# Binding a basic surface with a nanobody

How can a protein grip a surface crowded with arginine and lysine? These flexible side chains carry positive charges that water solvates well, so a partner that covers them must offer something in return: opposite charge, hydrogen bonds, or close contact with their hydrocarbon stems.

Our site lies on holo-[acyl-carrier-protein] synthase from Candidatus Desantisbacteria. All structures and binding effects here are a model's plausible estimates, not measurements.

Target: MIEGIGIDIVEVKKIRAALRKWGDGFLKKVFTGNEKKYCGSKRFPLLHFAGRFAAKEAIAKALKTGFWRKGLKWTDFEIINNGDGVAEVRVGERQKKRLRGRKVLVSISHCKDYAVANAIIFKK

Starting nanobody: QVQLVESGGGLVQAGGSLRLSCAASGFTISFWRMAWYRQAPGKEREWVAAISNAGDTTKYADSVKGRFTISRDNAKNTVYLQMNSLKPEDTAVYYCYVNIYEEYWGQGTQVTVSA

Numbering is sequential along each chain. The target offers helical stretches on either side of a loop, K42 to F44. The nanobody meets them with its three binding loops: CDR1 (including positions 29 to 33), CDR2 (53 and 54) and CDR3 (99 to 102). Every mutation is in the binder, and each mutant is compared with the parent, the best design so far.

## F to L at position 31, W to T at position 32

After these mutations, the binder is predicted to show a large loss in affinity relative to the parent. Binder F31 rests on target K36, while W32 covers target L27, G40, P45 and F49. The mutant cannot be placed reliably, perhaps because removing both aromatics sacrifices too much nonpolar surface.

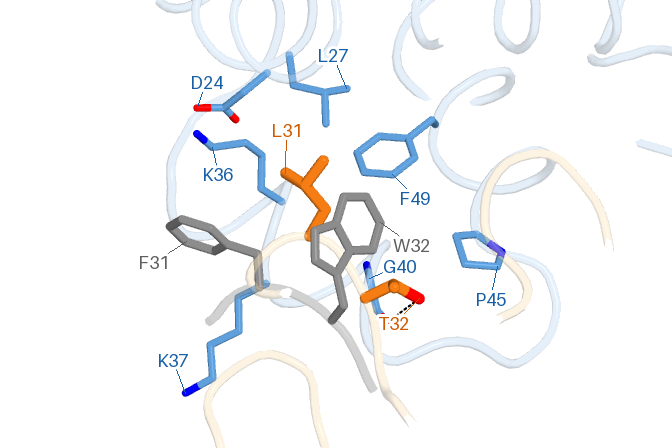
F to L at 31 and W to T at 32 near target L27, K36 and F49, with old side chains gray, new ones orange and target residues blue. Each close-up shows one of several predicted models, with close polar atoms joined by dashes; the text goes by what most predictions agree on, which may be fewer bonds.

## F to Y at position 31, R to P at position 33, N to L at position 53

The predicted outcome is a steep loss of affinity. Binder R33 and N53 hydrogen-bond to the backbone of target G40 and K37, respectively. Proline lacks a backbone NH and leucine lacks a polar side chain, so either could disrupt that pairing. No dependable pose emerges to tell us.

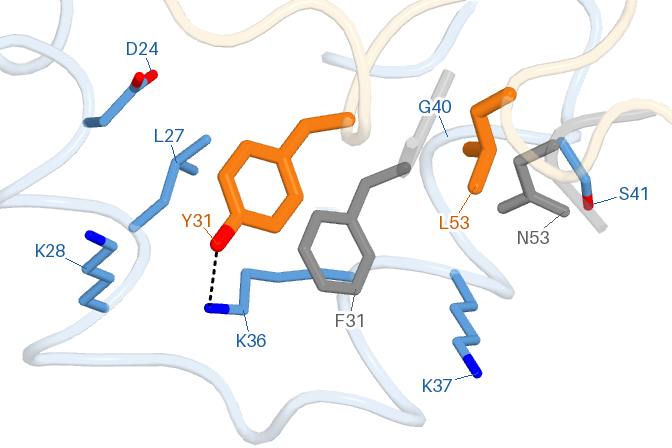
F to Y at 31 and N to L at 53, with target K36, K37 and S41.

## W to Y at position 32, E to D at position 102

This pair is likely beneficial for binding the target. Binder Y32 touches less than tryptophan does, keeping target G40 and F49. However, where E102 forms a salt bridge only with target R20, the shorter D102 also engages R16. Binder I100 gains a backbone hydrogen bond with target L46, although binder N53 and Y101 lose some packing.

Better charge pairing is a plausible explanation, but the mutations are not separated. This mutant becomes the parent.

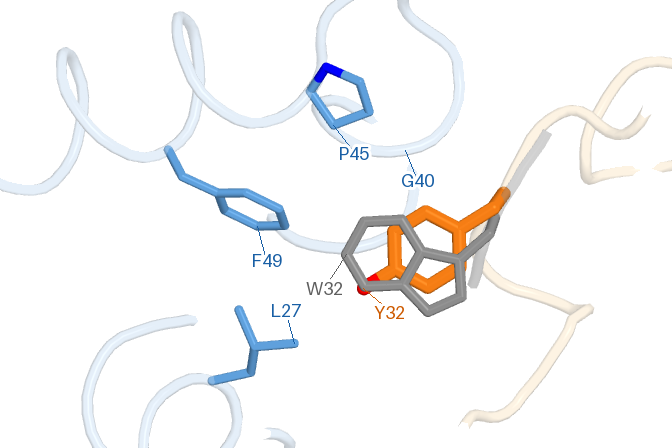
W to Y at 32, with target L27, G40, P45 and F49.

## R to G at position 33, I to L at position 100, D to E at position 102

The model says these mutations greatly weaken the interface, and it finds no convincing pose. Glycine may loosen the binder backbone that pairs with target G40, while glutamate may give up the bridge to target R16.

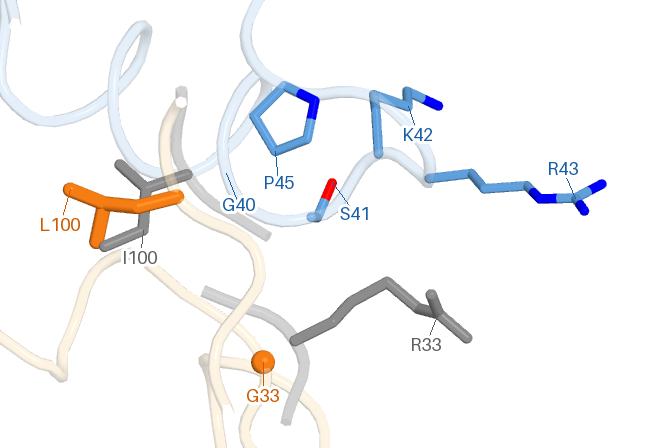
R to G at 33 and I to L at 100, with target G40, S41 and P45.

## F to D at position 31, Y to R at position 32

In this mutant, the binder's predicted hold is much weaker. The parent's rings lie against target G33, K36, K37, G40 and F49. The mutant's placement is uncertain, but arginine plausibly suits neither the nonpolar patch nor its positive surroundings.

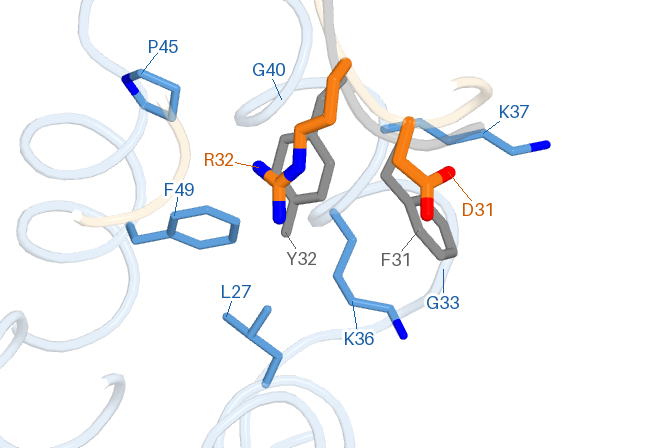
F to D at 31 and Y to R at 32, with target K36, K37, G40 and F49.

## R to I at position 33, A to G at position 54, I to L at position 100

Against the target, this form is predicted to perform better than the parent. Binder I33 keeps the backbone bond to target G40 and the contact with S41, without placing a positive charge near target R43. Position 54 makes no lasting contact either way, and L100 trades the bond to target L46 for a glancing touch. Target P45 now meets binder Y32 instead of N99.

Relief of repulsion may contribute, though we cannot assign credit. All three mutations carry forward.

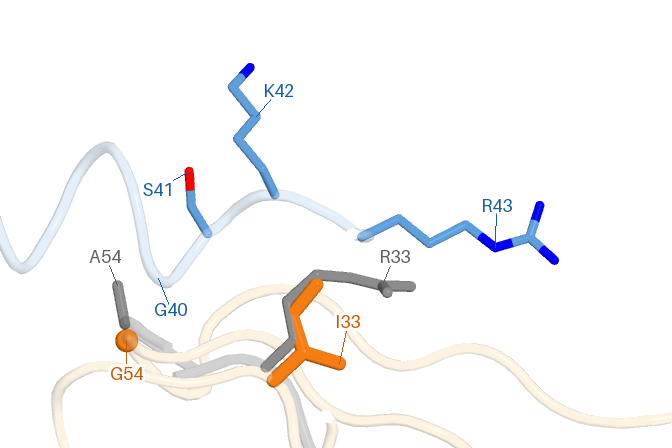
R to I at 33 and A to G at 54, with target G40, S41 and R43.

## Y to W at position 32, D to E at position 102

After these reversions, expect a large loss in affinity. Binder W32 adds contact with target F49, and binder T28 gains a hydrogen bond to target D24, but E102 bridges only to target R20. Extra contacts need not mean a better design, and the lost pairing with target R16 may matter more.

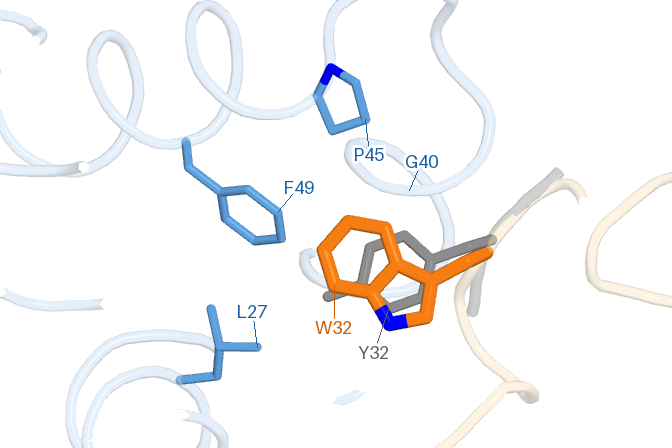
Y to W at 32, with target G40, P45 and F49.

## I to L at position 33, Y to T at position 101

The prediction is a heavy loss of affinity, without a trustworthy pose. Binder Y101 lies across target R16, L19 and R20, an area threonine is probably too small to cover. Leucine may also fit less well against target S41.

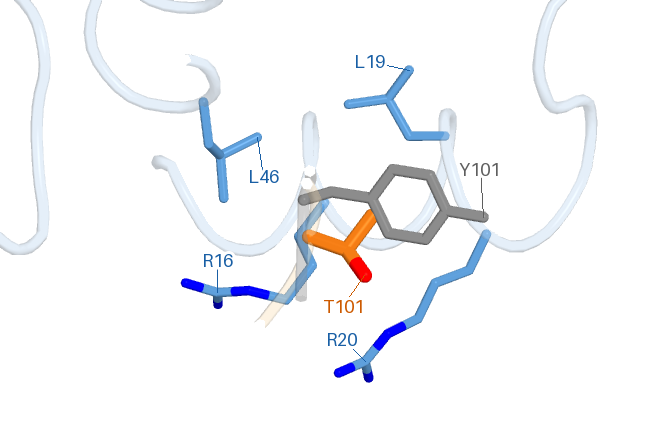
Y to T at 101, with target R16, L19 and R20.

## I to F at position 29, F to N at position 31

These mutations are likely to benefit binding. Binder N31 gives up phenylalanine's contact with target K36, keeps K37, and gains a backbone-to-backbone hydrogen bond with S41. Binder I33 now reaches target K42, and N99 regains target P45.

Position 29 has no persistent target contact before or after, so any effect is presumably indirect. Together the mutations may let CDR1 settle more closely, and this mutant becomes the parent.

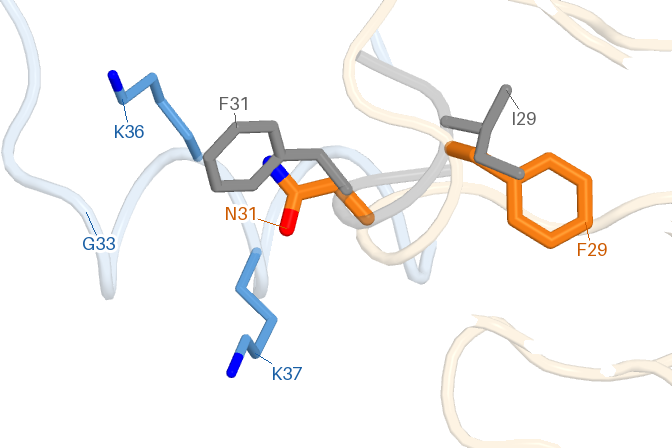
F to N at 31 and I to F at 29, with target G33, K36 and K37.

## Y to F at position 32, I to F at position 33, Y to R at position 101

The model says this combination severely weakens the interface, leaving no reliable pose. Binder position 32 loses its hydroxyl, a bulky ring replaces I33 beside target S41 and K42, and R101 brings positive charge toward target R16 and R20. Crowding and repulsion are both possible.

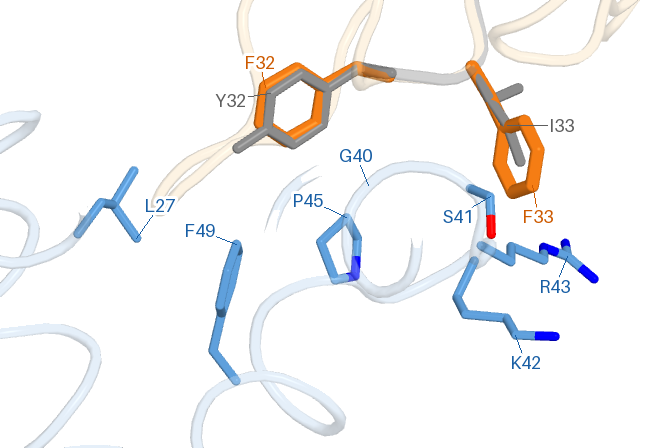
I to F at 33 and Y to F at 32, overlaid on the parent's pose, with target G40, S41 and P45.

## I to M at position 33, D to T at position 102

Here the binder's computed hold is weaker. Binder M33 preserves the backbone bond to target G40 but loses the packing against S41 and K42. Neutral T102 cannot form salt bridges and no longer engages target R16 or R20. Either loss could explain the decline.

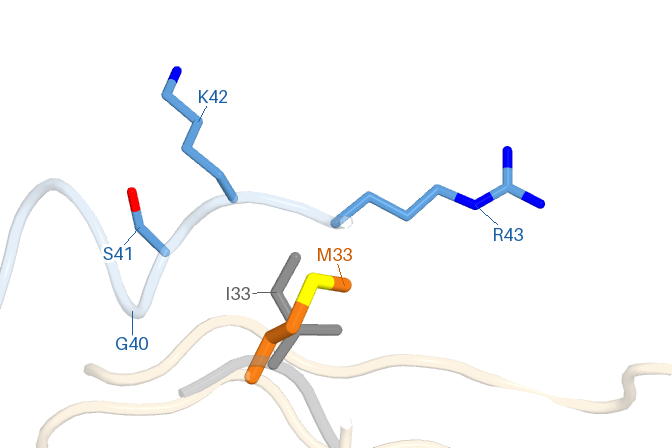
I to M at 33, with target G40, S41 and K42.

## I to R at position 33, N to G at position 53

This form is predicted to perform far worse than the parent. Binder R33 touches target R43 instead of K42. Binder G53 bonds through its backbone to target S41, but asparagine's bond to the K37 backbone disappears. Renewed packing of binder Y101 on target R16 apparently does not compensate.

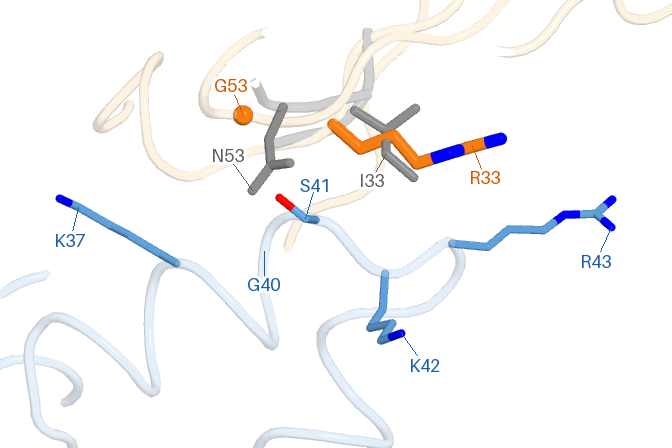
I to R at 33 and N to G at 53, with target K37, S41 and R43.

## I to R at position 33, D to E at position 102

With these mutations, the binder is expected to lose affinity. Binder R33 puts its charge close to target R43, and E102 keeps target R20 but loses R16. The likely cost is electrostatic, with repulsion added and attraction removed.

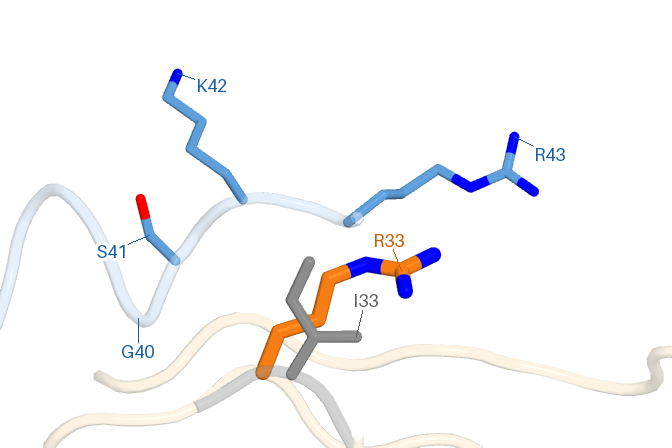
I to R at 33, with target G40, S41 and R43.

## N to F at position 31, Y to F at position 32, Y to G at position 101

The predicted result is a large loss of affinity. The pose shifts, with binder F31 on target G33, K36 and K37, and F32 on target G40 and F49. Binder G101 only grazes the target, and the bonds from binder positions 31, 99 and 102 to target S41, R43 and R16, respectively, disappear. Removing the Y101 ring may unseat CDR3, though the CDR1 mutations could also move the binder.

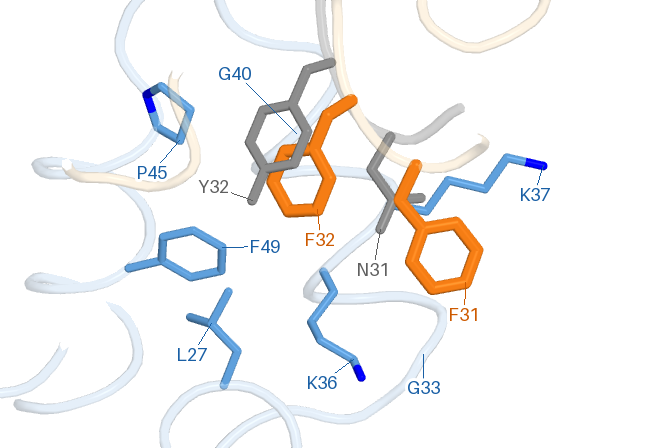
N to F at 31 and Y to F at 32, with target K36, K37, G40 and F49.

## L to I at position 100, Y to H at position 101

This pair is likely very detrimental to binding, and the model cannot settle on a pose. Binder L100 only brushes the target, so suspicion falls on histidine, which is smaller and more polar than tyrosine and may cover target L19 and R20 poorly.

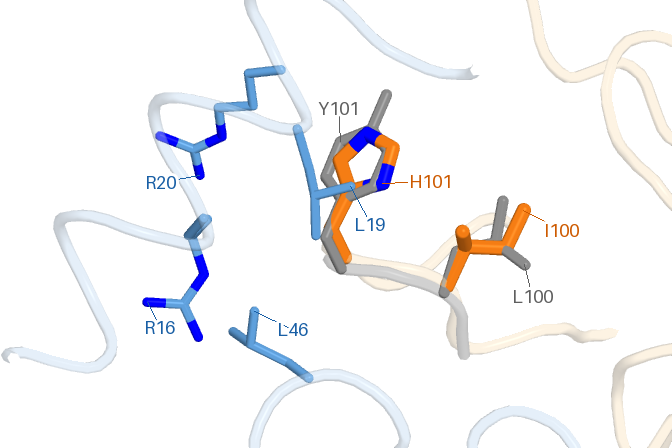
Y to H at 101 and L to I at 100, overlaid on the parent's pose, with target R16, L19 and R20.

## I to V at position 33, Y to L at position 101

The model says these mutations weaken the interface substantially. Binder V33 loses target K42, but L101 keeps tyrosine's backbone bond to target R16 and its contacts with L19 and R20. These contacts do not explain so large a drop.

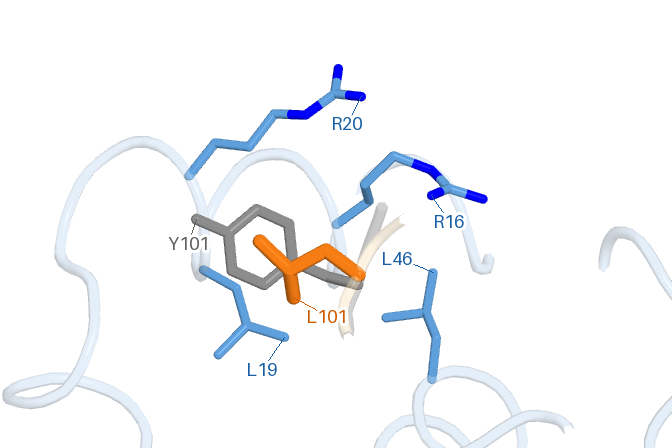
Y to L at 101, with target R16, L19 and R20.

## N to D at position 53, N to L at position 99

In this mutant, the predicted hold is far weaker and the pose unresolved. The binder's asparagines hydrogen-bond to the backbone of target K37 and R43. Neither aspartate nor leucine has a side-chain donor for a backbone carbonyl, which may explain why even an added negative charge does not rescue the pair.

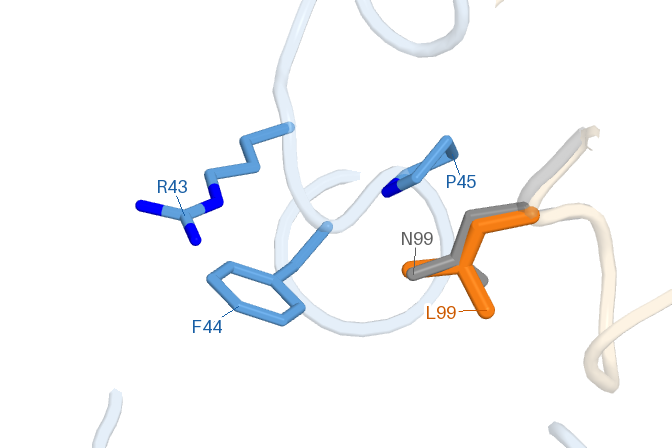
N to L at 99, overlaid on the parent's pose, with target R43, F44 and P45.

## I to R at position 33, L to I at position 100

This form is expected to perform much worse than the parent. Binder position 100 stays marginal, while R33 loses the packing against target S41 and K42 and sits near target R43. Every mutant that restores this arginine declines, suggesting that it is unfavorable, although it is never tested alone.

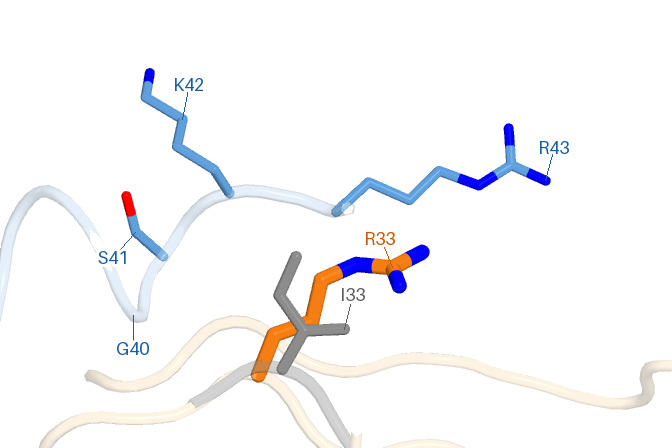
I to R at 33, with target S41, K42 and R43.

## I to L at position 33, D to S at position 102

After these mutations, the binder shows a large predicted loss in affinity. Binder L33 retains only the backbone bond to target G40, and S102 loses the salt bridges to target R16 and R20. Isoleucine's shape and aspartate's charge may both matter.

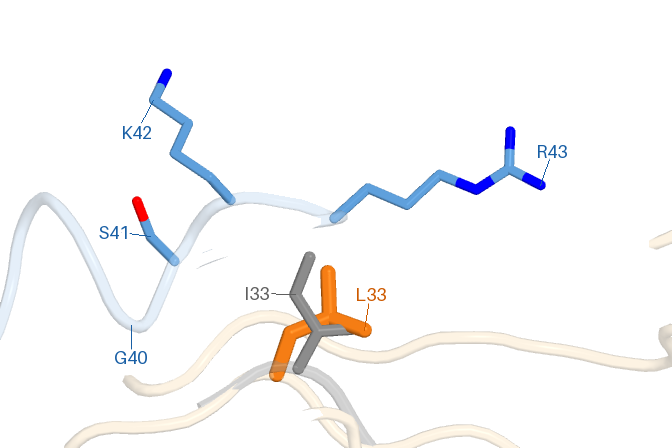
I to L at 33, with target G40, S41 and K42.

## What this target asks of a binder

The best design overall carries F29, N31, Y32, I33, G54, L100 and D102. Its interface is modelled with confidence, and it is predicted to bind far better than the starting nanobody.

Final nanobody: QVQLVESGGGLVQAGGSLRLSCAASGFTFSNYIMAWYRQAPGKEREWVAAISNGGDTTKYADSVKGRFTISRDNAKNTVYLQMNSLKPEDTAVYYCYVNLYDEYWGQGTQVTVSA

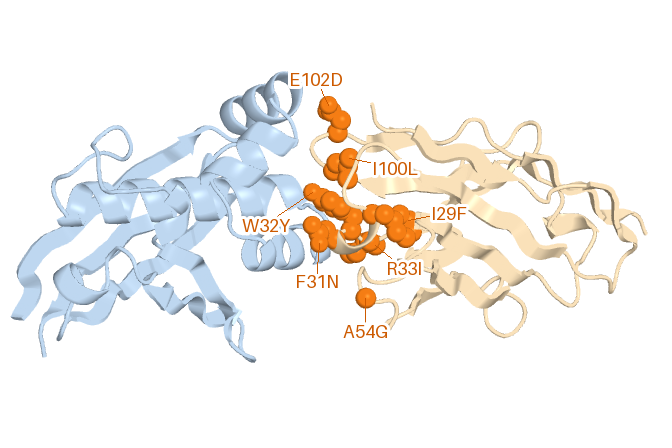
The final complex, with the target pale blue, the binder pale orange and side chains that differ from the start as orange spheres.

Because mutations always come in groups, the preferences at individual positions are inferences. In CDR1, the predictions favor a small polar N31 whose backbone pairs with target S41, and an aromatic Y32 over target G40 and P45. They also favor a neutral, beta-branched I33 that pairs with the G40 backbone and is long enough to reach both S41 and K42.

Binder N53 and N99 supply amides for hydrogen bonds to the backbone of target K37 and R43. Binder Y101 lays a broad ring against target L19 and R20, while the short carboxylate of D102 engages both R16 and R20. Positions 29, 54 and 100 contribute little direct contact.

The predictions argue against positive charge at binder positions 32, 33 and 101, against replacing Y101 or the asparagines at 53 and 99, and against lengthening or neutralizing D102. On this basic surface, they favor backbone hydrogen bonds, snug neutral side chains and a precisely placed acid.